The target is a glyoxalase/bleomycin resistance protein/dioxygenase from Nitrososphaera viennensis.

Target sequence: MSTKIFVNLPVKDLKKTMEFFGNLGFGFNPMFTDENAACMVISEDIYAMLLTEKFFKSFIPGREICDSSKSTESLVALSLESRAKVDEMIKKAVAAGGSEYREAQDYGWMYGRAFQDINGHIWKPFYADMDSAPEEMKKGSKATAGNLKKKKRVFQTFKYPDHPALAAASSFQLAMVLCDEEEDDAGAQACPLPLIPVTTSLMP

Starting nanobody, numbered sequentially along the chain: EVQLVESGGGLVQAGGSLRLSCAASGSTFSIIAMGWYRQAPGKQRVVVASIDKFGNTDYSNSVKGRFTISRDNAKNTVYLQMNSLKPEDTAVYYCWLLQFGGKRYWGQGTQVTVSS

A model of the two together, with the target as the first chain:
């Protein structure tokens, strides 16, 4: 059984949030969806759990939910197939009641944008054409170390992609993806997927 | 505001087949998925199968390879083709529908009895 990820996000209105992401083209797994939580399918083995605030709080006794209108704990970066798909997602997010967050980041070979959803969570759709990436970015750095390097040796190697996970909303995330290599790429930076804290919302 | 009507249950010998139908009426434009639960005598209701609005299906392990869920969008109807039936498949089968917001509706159920 491969490890799956379920990123848990508190939402203020479950129905409206499901409508928002449904308008962006995301589907839901009905086996893990009820009036307390919706299982949004991002891709194979990658999910976001949209939890009512009451249900979310039940998993964090003694802690408060982050006020996403004023502070940000995490970013969710989404690799897409093209620059046009990035622009399309932003357009749909704005039309659905979200807002664009910051200017587009365009490095030629990598193109990223961001939107804030109706709950204040920040999402970063991006596209990277690794065939056009600078050779320095492709090689990675041996100076990167740490415990994550060992775990990254089991990461899917980012070679050259018809489908690169293009989880670089920033140079840090791109460097982590690019340094996930066997010995061939010389990179050593651990690149955990995803970079967002995971809590299990499937516990009984 | 959503009604579900199951049909197609009955008595069948082990190894036989049945086809269940579930027609949805009412406010059906907010549907995420439809599917089936079953409840055997004295047991808890358990999931059997689901199909979402994109056609993606899911099955419990006990019915994989024997049951097939499908839908007819024009009729707002979901079907469960049950092949190679076993006595342990004996249960009341309930159709369910999930809407945005997580609201779930159930039908009245249809009895399936598989005799040895």
């Amino acid at each position: 059984m491969s490890t799956k990820i379920f990123v848990n996000l508190p939402v203020k209105d479950l129905k409206k949030t499901m409508e928002f992401f449904g308008n962006l083209g995301f589907g839901f797994n009905p086996m893990f969806t009820d009036e307390n939580a919706a299982c949004m399918v991002i891709s194979e083995d990658i999910y976001a759990m949209l939890l009512t605030e009451k249900f979310f709080k039940s998993f964090i006794p003694g802690r408060e939910i982050c006020d996403s209108s004023k502070s940000t704990e995490s970013l969710v970066a989404l690799s897409l197939e093209s620059r046009a798909k990035v622009d399309e997602m932003i357009k749909k997010a704005v039309a659905a009641g979200g807002s664009e967050y910051r200017e587009a980041q365009d490095y030629g070979w990598m193109y990223g944008r961001a939107f804030q959803d109706i709950n204040g969570h920040i999402w970063k759709p991006f596209y990277a054409d690794m065939d056009s990436a600078p050779e320095e970015m492709k090689k990675g750095s041996k100076a990167t170390a740490g415990n994550l390097k060992k775990k990254k040796r089991v990461f899917q190697t980012f070679k050259y992609p018809d489908h690169p996970a293009l989880a670089a909303a920033s140079s840090f995330q791109l460097a982590m993806v690019l340094c996930d290599e066997e010995e061939d790429d010389a990179g050593a930076q651990a690149c955990p997927l995803p970079l967002i804290p995971v809590t299990t919302s499937l516990m009984p | 505001e959503v009604q579900l009507v199951e049909s197609g249950g009955g008595l069948v010998q082990a190894g036989g087949s049945l086809r269940l139908s579930c027609a949805a009426s009412g406010s059906t434009f907010s549907i995420i998925a439809m599917g089936w639960y079953r409840q055997a005598p004295g047991k808890q209701r358990v999931v059997v199968a689901s199909i979402d609005k994109f056609g993606n299906t899911d099955y419990s392990n006990s019915v994989k390879g024997r049951f097939t869920i499908s839908r007819d969008n024009a009729k707002n109807t979901v079907y469960l083709q049950m092949n190679s039936l076993k006595p342990e498949d004996t249960a009341v089968y309930y159709c369910w529908l999930l809407q945005f917001g997580g609201k779930r509706y159930w039908g009245q159920g249809t009895q399936v009895t598989v005799s040895s």

All structures here are computed models of the complex, and every binding outcome is a prediction drawn from them, not a measurement.

The first mutant, F54W in CDR2, is predicted to be strongly deleterious. In the starting design, binder Phe54 rests against Gly27 in a target loop. With tryptophan the nanobody has no reliable placement, so there are no new contacts to compare. The larger indole may not fit so close to the target backbone. The starting design remains the parent.

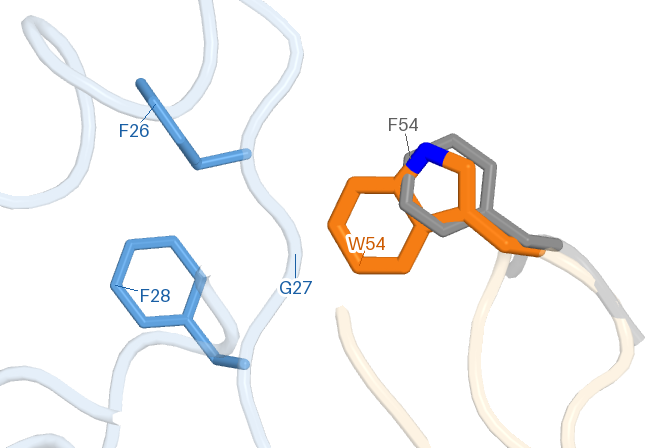
F54W laid onto the parent's pose near target Phe26, Gly27 and Phe28, with the old side chain gray, the new one orange and target residues blue. Only one of the repeated predictions is pictured each time, with dashes for its possible hydrogen bonds; the text follows the consensus of the predictions, so the two can differ.

For W96Y in CDR3, the predicted effect is strongly negative. The parent's Trp96 lies against target Pro30, whereas the mutant cannot be positioned with confidence. Aromatic rings generally pair well with proline, so one possible cause is the tyrosine hydroxyl, which is costly to bury without a hydrogen-bond partner. Trp96 stays.

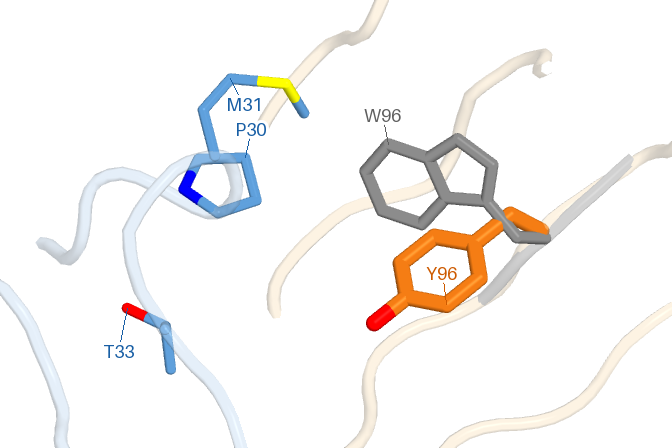
W96Y laid onto the parent's pose, with target Pro30, Met31 and Thr33.

I32V in CDR1 is predicted to be beneficial. Isoleucine and valine both touch target Phe28, so the contacts do not explain the gain. Valine keeps the branched, nonpolar character that suits a phenyl ring and may simply fit more easily. This mutant becomes the parent.

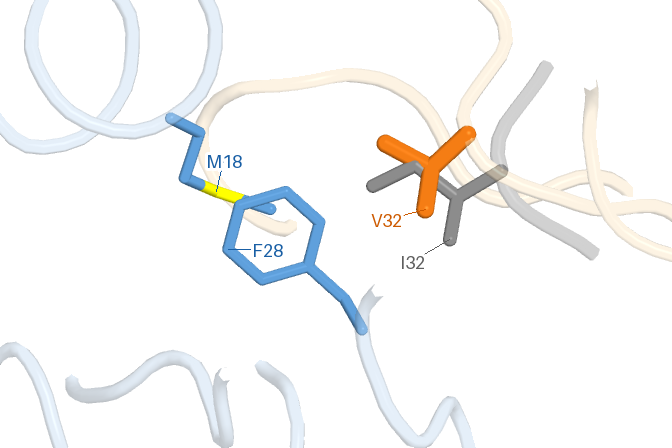
I32V beside target Met18 and Phe28.

The CDR3 substitution F100Y has a large negative predicted effect. Binder Phe100 covers Met18 and Glu19 on a target helix, along with Phe28 in the adjoining loop. Adding a hydroxyl leaves the complex without a dependable pose, perhaps because the longer side chain cannot be accommodated as this parent sits. The substitution is not kept.

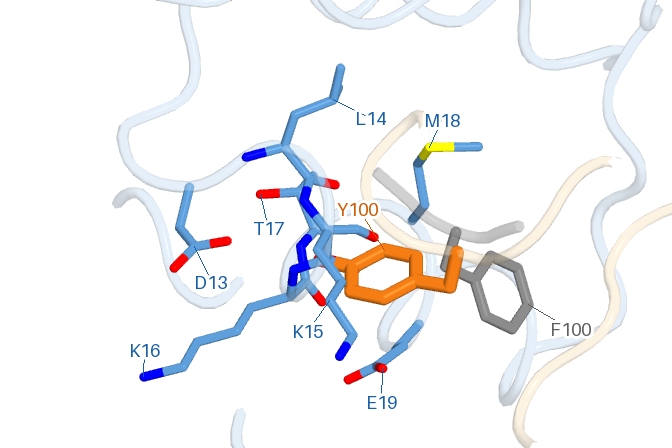
F100Y laid onto the parent's pose beside the target stretch from Asp13 to Glu19.

A33G+F100Y, pairing a CDR1 substitution with the same tyrosine, is predicted to be beneficial. Binder Ala33 sits against target Pro30, which Gly33 only grazes. The nanobody shifts, and Tyr100 reaches target Gly22 as well as Met18, Glu19 and Phe28. Binder Val32 gains contact with Pro30, while Phe54 loses contact with target Gly25.

Only A33G separates this mutant from the previous one, so glycine is what makes the tyrosine acceptable, plausibly by freeing room for the nanobody to settle differently. Both substitutions pass into the new parent.

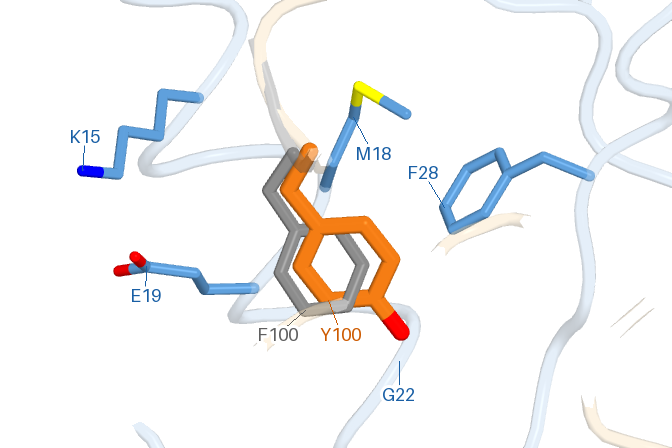
The F100Y site in A33G+F100Y, with target Lys15, Met18, Glu19, Gly22 and Phe28.

F54L is predicted to be neutral. The parent's Phe54 lies along target Phe26 and Gly27, while leucine makes only a glancing contact with Gly27. Since that loss costs nothing evident, this position seems to tolerate a smaller hydrophobic residue more readily than the bulk of tryptophan, although the two were tried in different parents. Phe54 is retained.

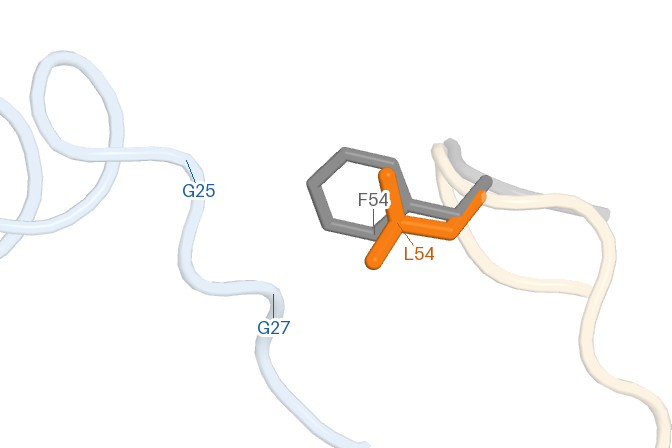
F54L near target Gly25 and Gly27, with the parent laid onto the mutant's pose.

With N56T+Y100F, the predicted effect is negligible. Binder position 56 in CDR2 has no persistent contact with the target as either asparagine or threonine. Phe100 keeps target Met18, Glu19 and Phe28 but gives up Gly22, and binder Phe54 loses target Phe26. Unless Thr56 masks a cost, the ring at position 100 matters more than its hydroxyl once Gly33 is present. The parent is unchanged.

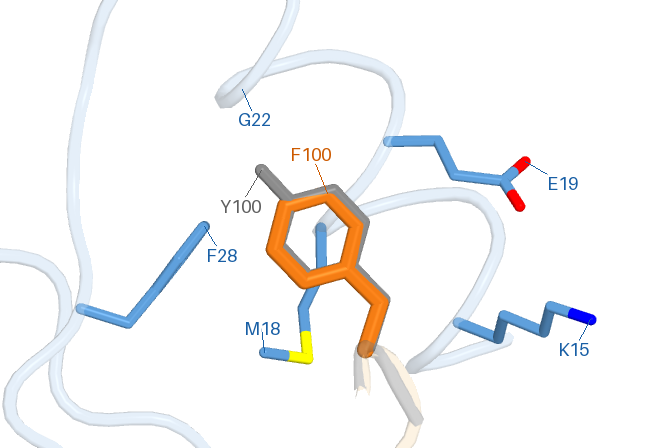
The Y100F site in N56T+Y100F, with target Lys15, Met18, Glu19, Gly22 and Phe28.

In CDR2, D58Y is predicted to be neutral. Binder Asp58 touches target Met31 in this parent, whereas tyrosine meets Asn29 and Pro30 as the pose shifts. The result looks like an even trade of one contact surface for another along the same loop, and Asp58 stays.

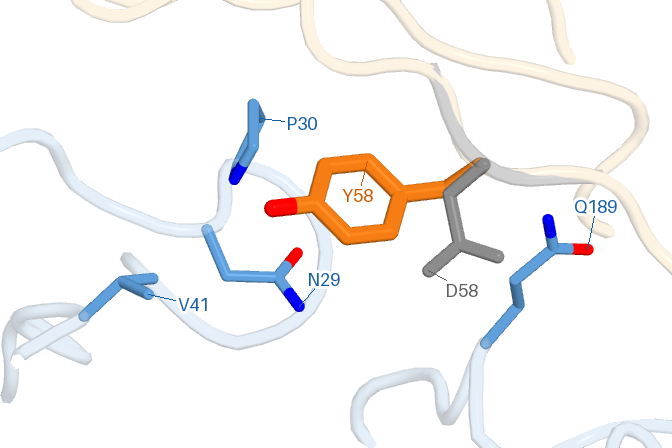
D58Y with target Asn29, Pro30, Val41 and Gln189, the parent laid onto the mutant's pose.

The predicted effect of W96F is positive. Phenylalanine takes over tryptophan's contact with target Pro30, and binder Val32 no longer touches that proline. No added contact at position 96 accounts for the gain, but a compact, wholly nonpolar ring may sit better on the proline. That would fit the poor showing of tyrosine, though it was tried in the starting design. W96F is carried forward, and in this new parent Asp58 hydrogen-bonds to target Asn29 while still touching Met31.

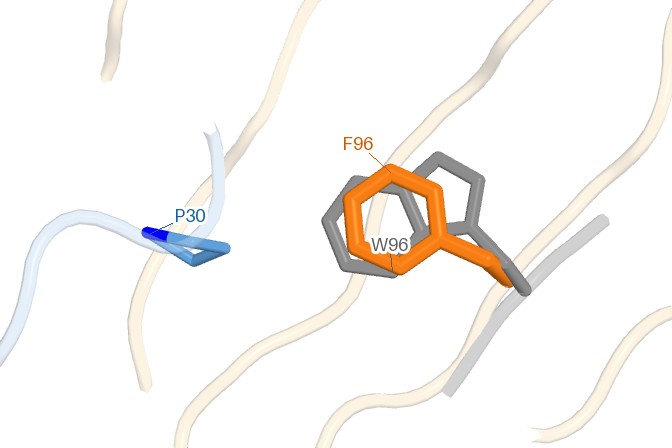
W96F beside target Pro30.

D58L is predicted to be deleterious. Leucine touches target Asn29 but cannot reproduce the aspartate's hydrogen bond, and it loses Met31. Nearby in CDR2, Ser50 loses contact with target Met31 and Asp52 with Pro30. Asp58 may therefore help hold this part of the nanobody against the loop. The neutral result for tyrosine came in a parent without that hydrogen bond, where there may have been less to lose. The aspartate is kept.

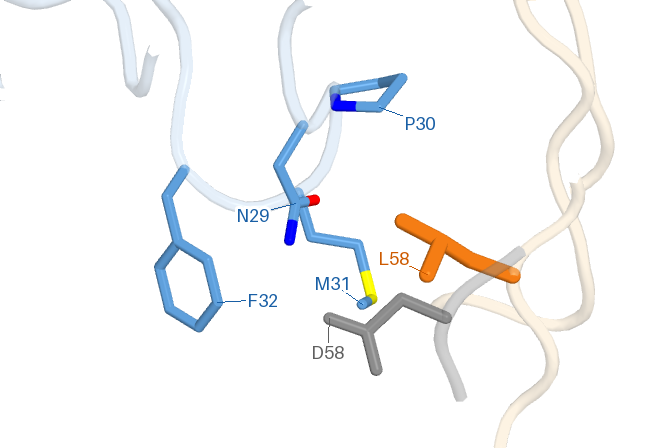
D58L with target Asn29, Pro30, Met31 and Phe32.

G101D in CDR3 has a negative predicted effect. Binder Gly101 lightly brushes target Leu14, Lys15, Met18, Asp34 and Glu35, while aspartate settles against Lys15. Those opposite charges look like a good match, but no salt bridge appears. The carboxylate may be unwelcome near the target's Asp34 and Glu35, or CDR3 may need glycine's backbone freedom. Gly101 remains.

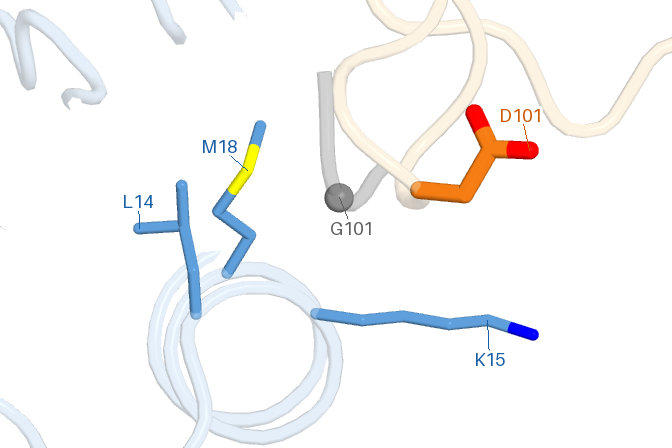
G101D near target Leu14, Lys15 and Met18.

D52N+Y100A, spanning CDR2 and CDR3, is predicted to be deleterious. Binder Asp52 contacts target Pro30, whereas Asn52 only skims Gly22 and Gly25. Ala100 touches target Lys15 and Glu19, giving up the tyrosine's hold on Met18 and Phe28. The nanobody moves, bringing its Val32 onto target Met18, its Tyr37 onto Met31 and its Phe54 onto Asn23. Meanwhile, binder Val47 and Ser50 leave Met31, and Ser50 also leaves Pro30.

Removing the ring from a hydrophobic patch is a plausible cause, but the effects of the two substitutions cannot be separated. Neither is adopted.

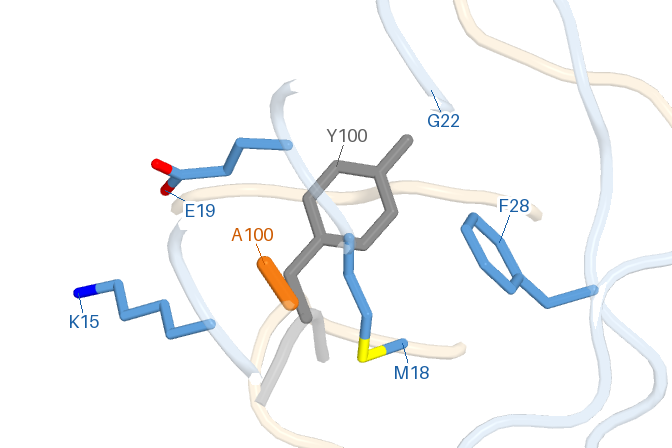
The Y100A site in D52N+Y100A, with target Lys15, Met18, Glu19, Gly22 and Phe28.

For D58F+G102R, in CDR2 and CDR3, the predicted effect is strongly negative. In the parent, Asp58 engages target Asn29 and Met31, and Gly102 lies in loose contact with target Met18, Asp34 and Glu35. The mutant has no trustworthy pose. Phenylalanine cannot make the hydrogen bond to Asn29, and arginine may crowd the CDR3 loop despite the acidic residues nearby. Either or both could be responsible, and the parent stands.

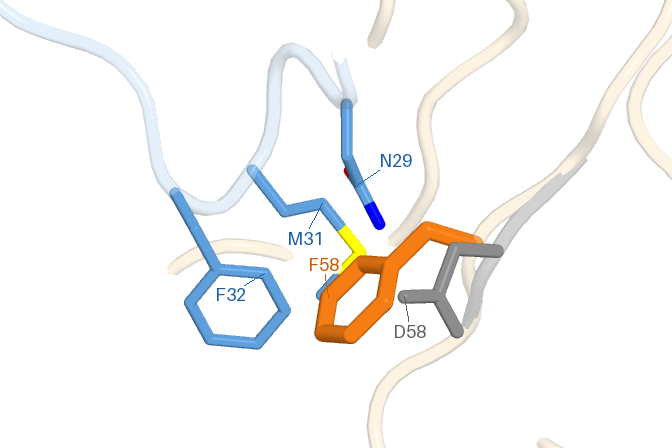
The D58F site in D58F+G102R, laid onto the parent's pose with target Asn29, Met31 and Phe32.

D58G is predicted to be deleterious. Without a side chain, binder position 58 loses the hydrogen bond to target Asn29 and keeps only a faint contact with Met31. Since both leucine and glycine fall short in this parent, the aspartate's polar interaction seems a likelier explanation than size alone. Asp58 is again retained.

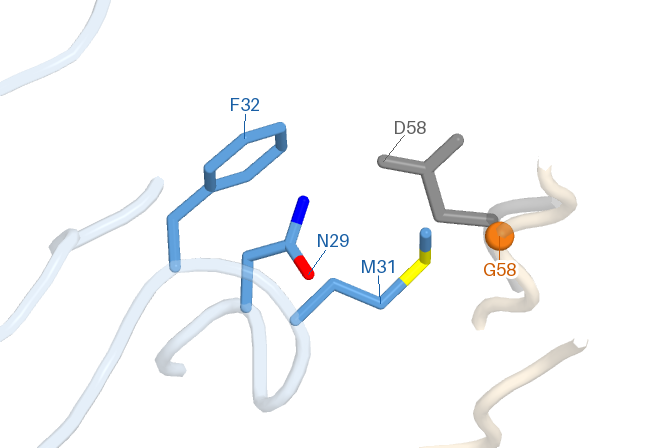
D58G near target Asn29, Met31 and Phe32.

The CDR3 pair Y100D+G102K is predicted to be strongly deleterious. The parent's Tyr100 covers target Met18, Glu19 and Phe28, and its Gly102 lies lightly against Met18, Asp34 and Glu35, but the mutant yields no credible arrangement. Aspartate would put a negative charge on a largely nonpolar patch beside Glu19, and lysine would add bulk where the parent has no side chain. Their separate effects are unknown, and neither is kept.

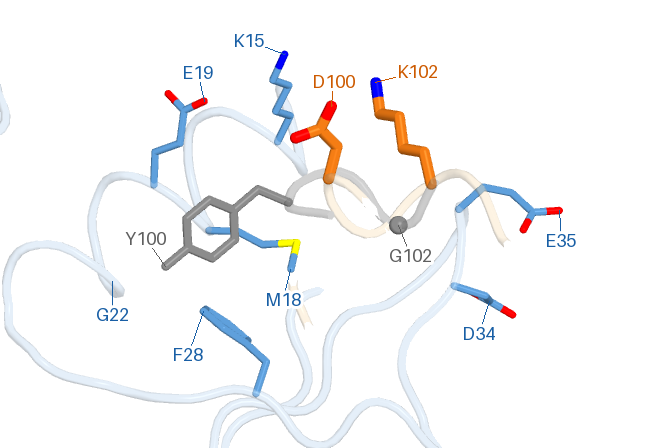
Y100D+G102K with target Lys15, Met18, Glu19, Gly22, Phe28, Asp34 and Glu35.

The best design overall is I32V+A33G+W96F+F100Y. Its predicted gain over the starting nanobody is large, although confidence in the modeled interface is only moderate.

Final sequence: EVQLVESGGGLVQAGGSLRLSCAASGSTFSIVGMGWYRQAPGKQRVVVASIDKFGNTDYSNSVKGRFTISRDNAKNTVYLQMNSLKPEDTAVYYCFLLQYGGKRYWGQGTQVTVSS

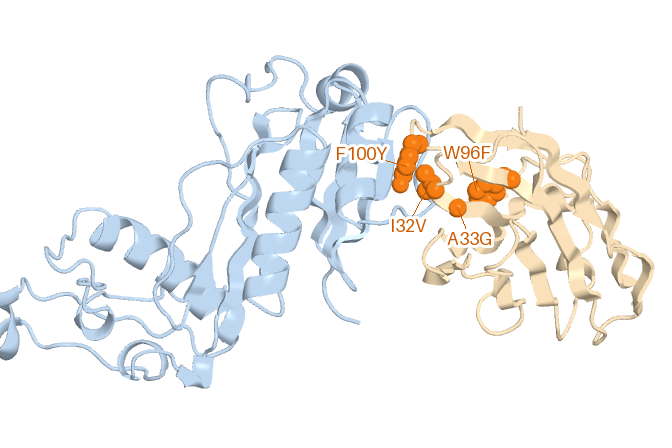
The whole final complex, with the target pale blue, the binder pale orange and the side chains that differ from the start as orange spheres.

The predictions favor a binder that covers the target loop from Gly27 to Thr33 and the neighboring helix face at Met18 and Glu19. Target Pro30 is central, met by binder Phe96 and Leu98 from CDR3 and by Ser50 and Asp52 from CDR2. Phenylalanine is the preferred ring at position 96, and small residues suit CDR1, with Val32 against target Phe28 and glycine at 33. The Met18, Glu19 and Phe28 patch appears to want an aromatic residue at binder position 100, either phenylalanine or, with Gly33, tyrosine. Position 54 accepts phenylalanine or leucine beside target Gly27.

The modeled polar anchors are binder Asp58, bonded to target Asn29, and Arg104, bonded to the backbone of Pro30 and Thr33. Arg104 is untested by substitution, as are Leu98, Ser50 and the framework residue Val47, which touches target Met31.

The predictions disfavor tryptophan at binder position 54, tyrosine at 96, tyrosine at 100 alongside Ala33, aspartate at 101, and replacing Asp58 where it bonds to Asn29. Removing the ring at 100 or placing a long basic residue at 102 also looks unfavorable, though that evidence comes only from double mutants.